User: A binder for ApaG, the Co2+/Mg2+ efflux protein from Thermaceae, faces a site of strands and loops where greasy side chains lie among charged groups and backbone atoms. How can a nanobody cover the first while satisfying the rest?

The target sequence is: MPIRNDIHVKVEVVYAQAHSRPGQHVFVYFITLENQGHETVQLLRREWFIQDGWGGVVHVEGEGVVGEKPILEPGQLYRYNSFCPLAHPPGLMWGFYTFQNMLGALFRVEIPAFALRLPDAHRTLN

The starting nanobody is: QVQLVESGGGLVQPGGSLRLSCAASGFFLELYSVYWVRQAPGKGPEWLSHMTPLDSEKKYTDSVKGRFTISRDNAKNTLYLQMNSLKPDDTAVYYCVAISDYSPDNKYWGQGTQVTVSS

The predicted pose of the binder on its target:
């Protein structure tokens, strides 16, 4: 399955202190997808790799994103957000989307790695 | 234990109103994408309305737009569906669904509540 770079992926991450507790830190990630290509495409699947501060890696995959399979026309943006619980920050998260064009051809788009890091004011030095 | 519990269904005359509730326990509903879904006898599921986490964007399918309103009370960890101008075609079991990207196992369904619109 080929990898394409004409679907731009932007990720922003925040720490959700109100939903976090010791041993379960919640990070909310905000995704913006932009079709910078010349053809209409549909997002079909997502794949995530999540590494915590102890080195363990969790692999998640499934259909769509947050229950949607968005269709992006050339120049169109799509935004969604979800969360990741993490036992041992800092962590790292990366992955792939699988898209389909109007002819049924499948391709993957890389999700750039982003850090899951506690805010400096929250971090306790021991 | 994670749970979603719907309530507020019942028998109502055409043109009437109902408010459905979906109480969540064991997780923070506001972090999830939440949906109302209905299933009428002999039909496949119809995804009626969607509310995004934190951003509070609301979406509706054409069959209910203008008649149904989705909302969420984060302090009560509860999702609502206000249903107005009910029609016999709205007769179905109504479910709430909470979905995240984190895991395929993070899709939670309630047990459903029956709505019957009949003279």
């Amino acid at each position: 399955m080929p990898i394409r770079n004409d679907i731009h992926v932007k990720v922003e991450v925040v720490y959700a202190q109100a939903h976090s507790r010791p041993g379960q830190h919640v990070f909310v990630y905000f995704i913006t997808l932009e079709n910078q290509g010349h053809e209409t495409v549909q997002l079909l699947r997502r794949e995530w790799f999540i590494q915590d501060g102890w080195g363990g890696v969790v692999h998640v995959e499934g259909e769509g994103v947050v229950g949607e399979k968005p269709i992006l026309e050339p120049g169109q943006l799509y935004r969604y957000n979800s969360f990741c619980p993490l036992a041992h920050p800092p962590g790292l998260m990366w992955g792939f989307y699988t898209f389909q064009n109007m002819l049924g051809a499948l391709f993957r788009v890389e999700i750039p790695a982003f850090a899951l890091r506690l805010p400096d004011a929250h971090r306790t030095l021991n | 234990q994670v749970q979603l519990v719907e309530s507020g269904g019942g028998l109502v005359q055409p043109g009437g109103s109902l408010r459905l509730s979906c109480a969540a326990s064991g997780f923070f509903l506001e972090l999830y994408s939440v949906y109302w879904v209905r299933q009428a006898p002999g039909k496949g599921p119809e995804w009626l309305s969607h509310m995004t986490p934190l951003d509070s964007e609301k979406k509706y399918t054409d069959s209910v737009k203008g008649r149904f309103t989705i909302s969420r009370d984060n302090a009560k960890n509860t999702l609502y569906l206000q249903m107005n101008s009910l029609k016999p075609d709205d007769t179905a079991v109504y479910y709430c669904v909470a979905i995240s990207d984190y895991s395929p196992d993070n899709k939670y369904w309630g047990q459903g509540t029956q709505v019957t619109v009949s003279s």

Expert: We can compare each variant with the template, meaning the best design so far. All structures and binding effects here are computed predictions, not measurements. Residues are numbered sequentially along each chain, without an antibody numbering scheme.

User: What do D101E and Y102W, together in the binder's CDR3, do to affinity?

Expert: They reduce predicted affinity sharply. In the template, D101 forms a salt bridge with the target's R46 and hydrogen bonds to its Y80 and V66 backbone, while Y102 lies against target I50, C84 and P85. Both replacements are larger and may crowd the site, but the variant has no reliable modelled pose, and neither change can be blamed individually.

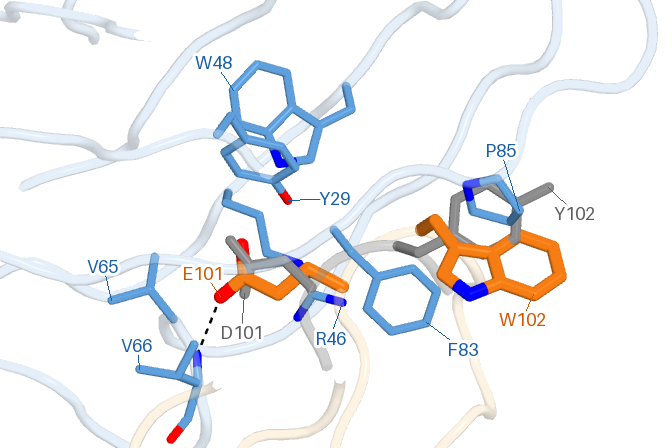
D101E and Y102W near target R46, W48 and F83, with old side chains in gray, new ones in orange and target residues in blue. The close-ups each come from a single predicted structure, whose polar contacts are dashed; only those that persist from model to model count as bonds in the text.

User: Does E30S in CDR1 hurt or help binding?

Expert: It is predicted to hurt. Glutamate both hydrogen bonds to the target's H19 and rests against it, whereas serine keeps only the hydrogen bond. The binder's S33 and Y35 gain contacts at target V66 and G67, but these apparently do not make up for the shorter, uncharged side chain.

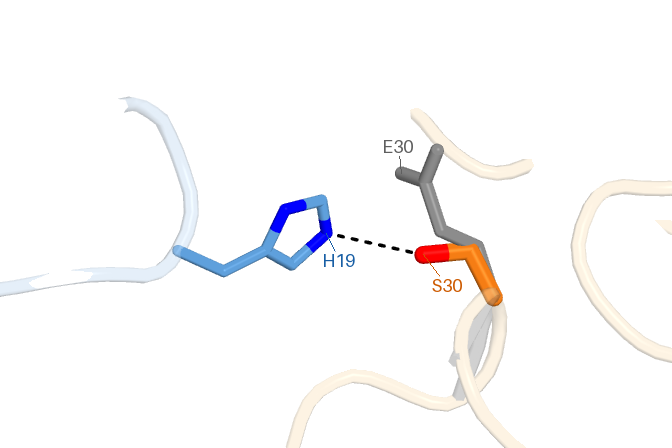
E30S beside target H19.

User: Does L31R give the target a stronger partner than the template?

Expert: No, a far weaker one by prediction. The binder's L31 packs against target H19 and F83. With arginine there is no dependable pose to inspect, though a long, charged side chain plausibly fits poorly where leucine meets these rings.

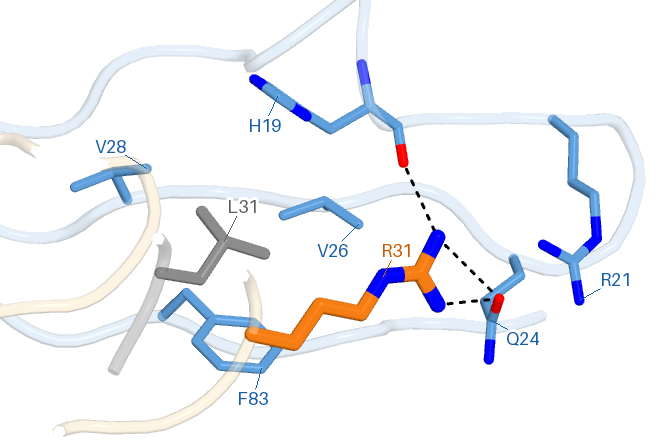
L31R among target H19, V26, V28 and F83.

User: What does S33H in CDR1 do to binding?

Expert: It strengthens predicted binding, and this variant becomes the template. Serine only grazes the target's V66. Histidine packs against that valine and hydrogen bonds to the backbone of target N81, so its ring seems to span a gap that serine cannot. The gain comes despite losses elsewhere: binder Y35 gives up its hydrogen bond to target E68, and binder P53 and S100 loosen against target N81 and F83.

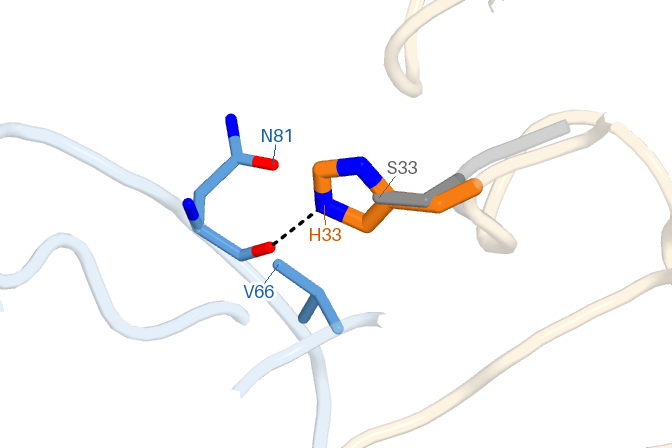
S33H with target V66 and N81.

User: Does binding survive P53A in CDR2 intact?

Expert: Yes, it is modelled as about the same, and the template keeps proline. P53 now just brushes the target's N81, while alanine makes a backbone hydrogen bond to it. Binder L31 and D101 also gain packing on target V26 and S82. New contacts evidently need not add up to a better design.

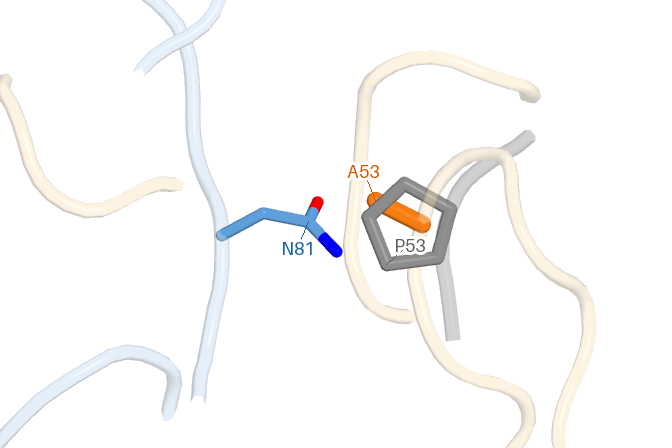
P53A next to target N81.

User: Following D101N, how does the binder compare with the template?

Expert: It is predicted to bind far worse. Aspartate pairs with the target's R46 and hydrogen bonds to its Y29, W48 and Y80. Asparagine retains the backbone hydrogen bonds to target R46 and S82 and finds one to the V66 backbone, but loses the salt bridge and the bonds to those aromatic residues. Binder H50 also loses its hydrogen bond to target E68. Since the two side chains are nearly the same size, the likely cause is the loss of a charged acceptor in a pocket rich in donors.

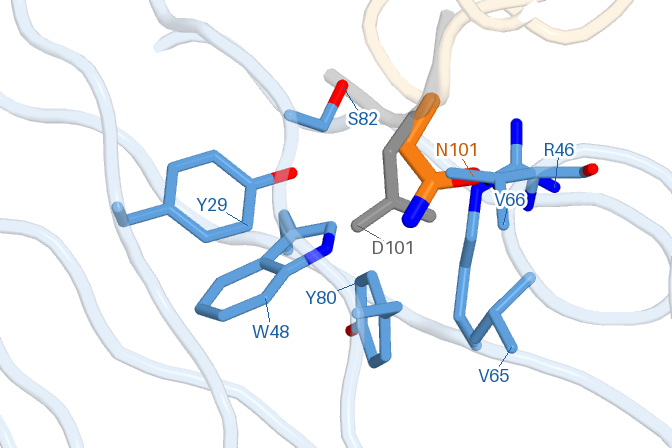
D101N with target Y29, R46, W48, Y80 and S82.

User: What does Y102L do to affinity?

Expert: It raises predicted affinity, so L102 joins H33 in the template. Tyrosine lies across the target's F83, C84 and P85. Leucine keeps C84 but turns to W48 and I50, a hydrophobic patch that a compact, branched side chain probably fits more snugly. Nearby, binder S100 regains its packing on target F83, and D101 settles against target S82.

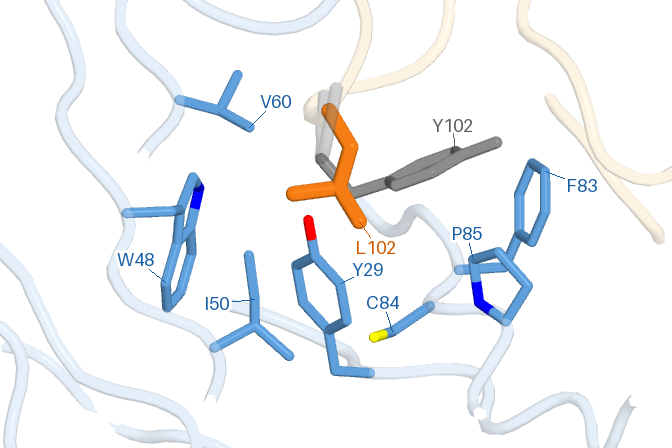
Y102L with target W48, I50, F83, C84 and P85.

User: Does H33Y hurt or help?

Expert: Neither, according to the prediction, so histidine stays. Tyrosine likewise packs on the target's V66 and hydrogen bonds to its N81 backbone, although binder D101 loses touch with V66. Either ring, with its polar group, seems able to do this job.

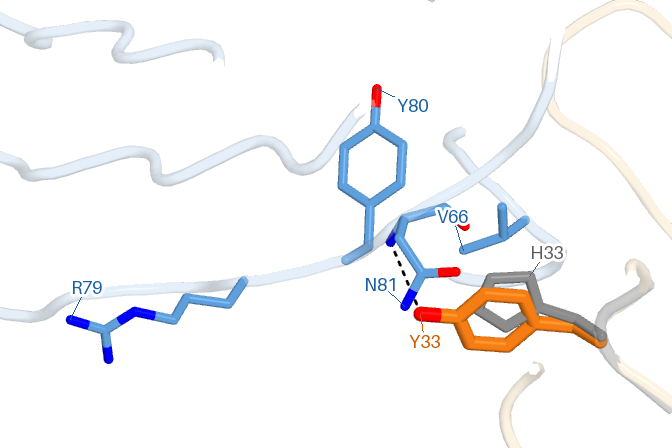
H33Y with target V66, Y80 and N81.

User: Do K59E and L102N together make a stronger partner?

Expert: No, the computed result is a weaker one. The binder's K59, in CDR2, has only a glancing contact with target E68, and glutamate puts a like charge close to it. Asparagine at 102 abandons target W48, I50 and C84, instead resting on F83 and hydrogen bonding to its backbone. Binder D101 also loses packing on target Y29 and W48. Charge repulsion and lost hydrophobic contact are both plausible costs, and this variant cannot separate them.

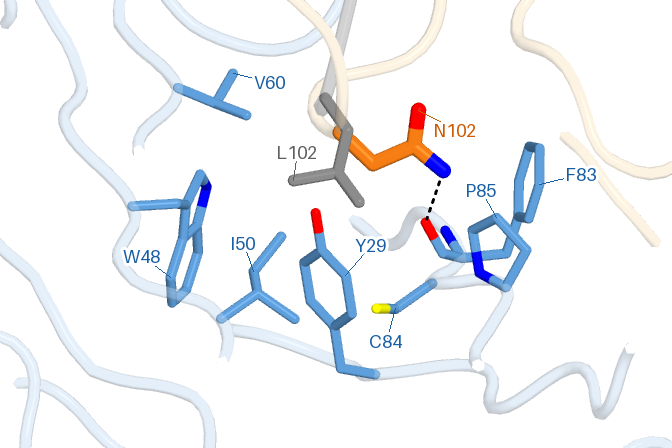
L102N with target W48, I50, F83 and C84.

User: What do S56G and S100A do to binding?

Expert: They strengthen it in the prediction, and both enter the template. Binder position 56, in CDR2, makes no lasting target contact as either serine or glycine. At 100, in CDR3, alanine packs on the target's F83 just as serine does. Binder L102 gains target M93, while D101 loses packing on target W48. Dropping a hydroxyl beside a phenyl ring could help, as could glycine's backbone freedom, but the contacts do not settle which change matters.

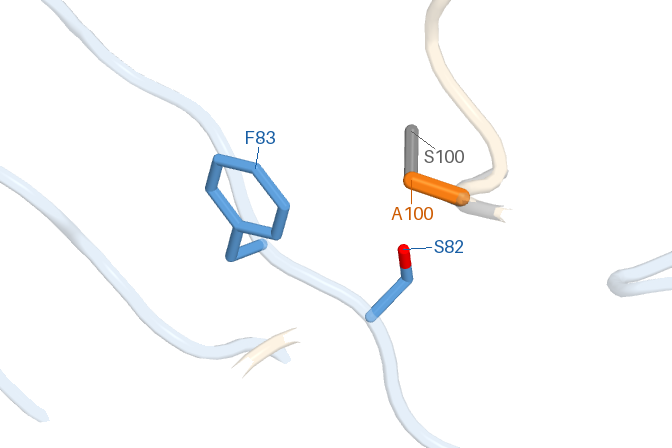
S100A beside target S82 and F83.

User: On this template, does binding survive D101N intact?

Expert: No, predicted binding again weakens greatly. This time asparagine keeps the hydrogen bond to the target's Y80, but still loses those to Y29 and W48, along with the R46 salt bridge. Binder N106 picks up a hydrogen bond to R46, and L102 reaches target V60, without rescuing the variant. A large loss on two different templates strongly suggests that the carboxylate itself matters.

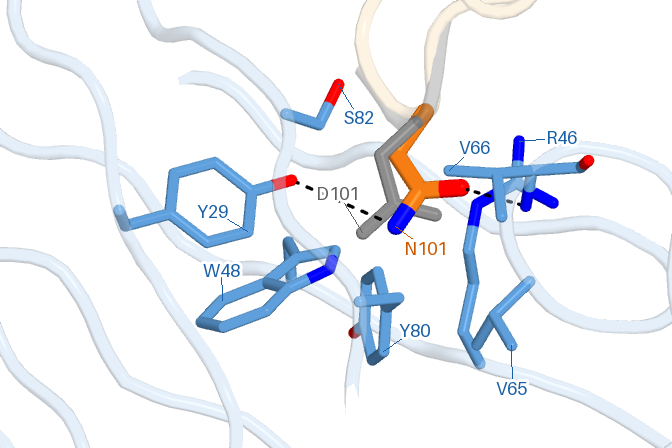
D101N with target Y29, R46, W48, V66 and Y80.

User: Following P53Q and D101W, how does the binder compare?

Expert: It is expected to bind far worse. In the template, P53 rests on the target's N81 and D101 fills the polar pocket at target R46. The variant yields no trustworthy pose, so its contacts cannot be read. Tryptophan removes the charge and adds much bulk, making it the likelier cause given the asparagine results, although glutamine's share is unknown.

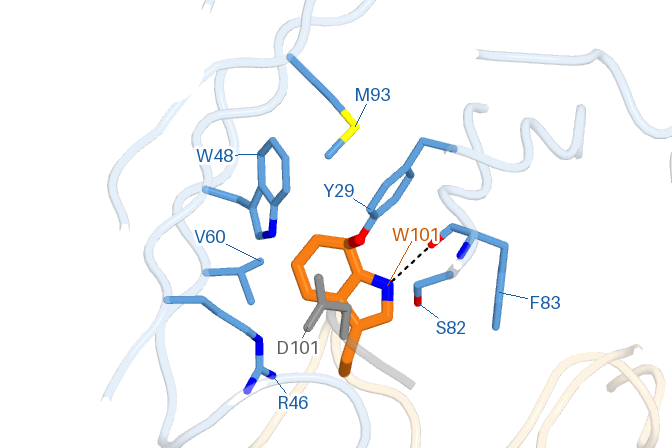
D101W with target Y29, R46, W48 and S82.

User: What do L31V and I99P do to affinity?

Expert: They reduce it steeply in the prediction. The binder's L31 covers target H19 and F83, and its I99 lies against target V66 and G67. Valine has less reach than leucine, and proline could distort the backbone leading into CDR3. With no credible pose and two changes at once, both explanations remain guesses.

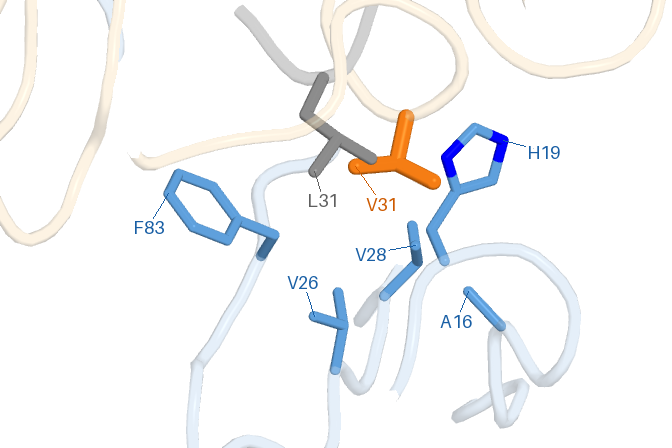
L31V among target H19, V26, V28 and F83.

User: Does E30D hurt or help?

Expert: Neither: modelled binding holds steady, and the template keeps glutamate. Aspartate preserves both the hydrogen bond to the target's H19 and the packing against it. Set beside the serine variant, this suggests that an acidic group matters more here than its exact reach.

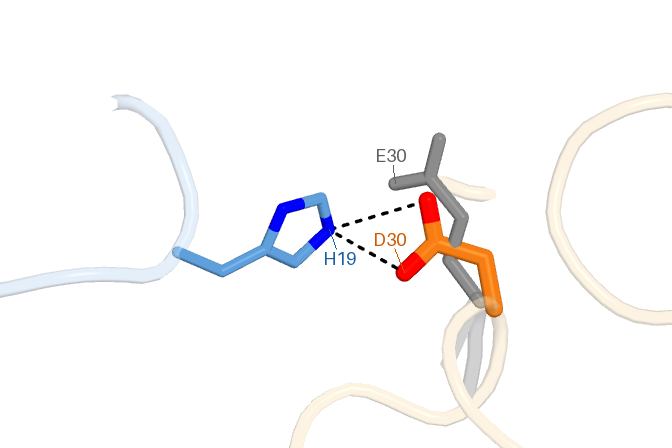
E30D beside target H19.

User: Do H33V and L102I give the target a stronger partner?

Expert: No, a much weaker one is predicted. Valine at 33 still touches the target's V66, but has no side-chain donor for the N81 backbone. Isoleucine at 102 keeps target I50 and trades W48, C84 and M93 for Y29 and P85. Branching closer to the backbone may seat it differently from leucine. Either change, or both, could account for the loss.

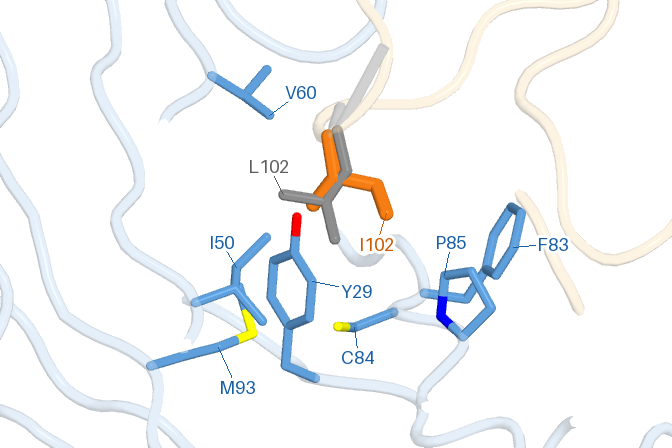
L102I with target Y29, I50, C84, P85 and M93.

User: What do F28R and L102I do to binding?

Expert: They weaken predicted binding. The binder's F28, in CDR1, packs on target H19, whereas arginine finds no stable contact. Isoleucine here keeps target W48, I50 and C84 and adds Y29 and P85, but again misses M93, and binder D101 loses its packing on Y29. Both variants with isoleucine fall behind, yet each carries another change, so its own cost remains uncertain.

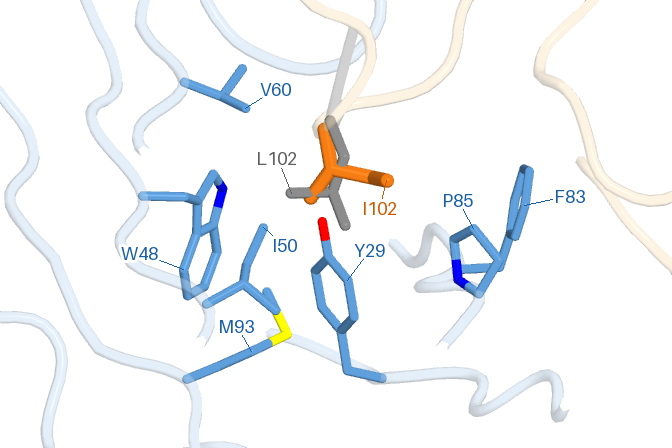
L102I with target Y29, W48, I50, P85 and M93.

User: Which design comes out best overall?

Expert: The template carrying S33H, S56G, S100A and Y102L. It is predicted to bind far better than the starting nanobody, and its interface is modelled with confidence.

Its sequence is: QVQLVESGGGLVQPGGSLRLSCAASGFFLELYHVYWVRQAPGKGPEWLSHMTPLDGEKKYTDSVKGRFTISRDNAKNTLYLQMNSLKPDDTAVYYCVAIADLSPDNKYWGQGTQVTVSS

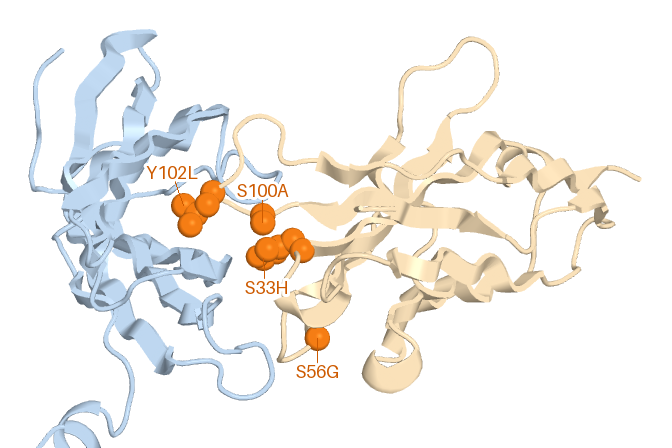
The final complex, with the target in pale blue, the binder in pale orange and side chains that differ from the start as orange spheres.

User: So what does this target want from a binder?

Expert: The predictions most clearly favor aspartate at binder position 101, paired with target R46 and hydrogen bonded to target Y29, W48 and Y80. Next to it, they favor leucine at 102 over tyrosine for the target's hydrophobic W48, I50, C84 and M93. Binder position 33 does best with histidine or tyrosine, which covers target V66 while bonding to the N81 backbone.

Around target H19 and F83, the favored binder has an acid at 30, leucine at 31 and aromatic rings at 28 and 32, with I99 covering target V66 and G67. The evidence for F28 and I99 comes only from paired changes, and Y32 is never varied. Binder G56 and A100 are favored as a pair, while 53 accepts proline or alanine.

The predictions argue against neutralizing binder position 101, putting arginine at 31 or using serine at 30. More tentatively, they disfavor extra bulk at 101, a polar or beta-branched residue at 102, losing the hydrogen bond from 33, and placing an acid near the target's E68.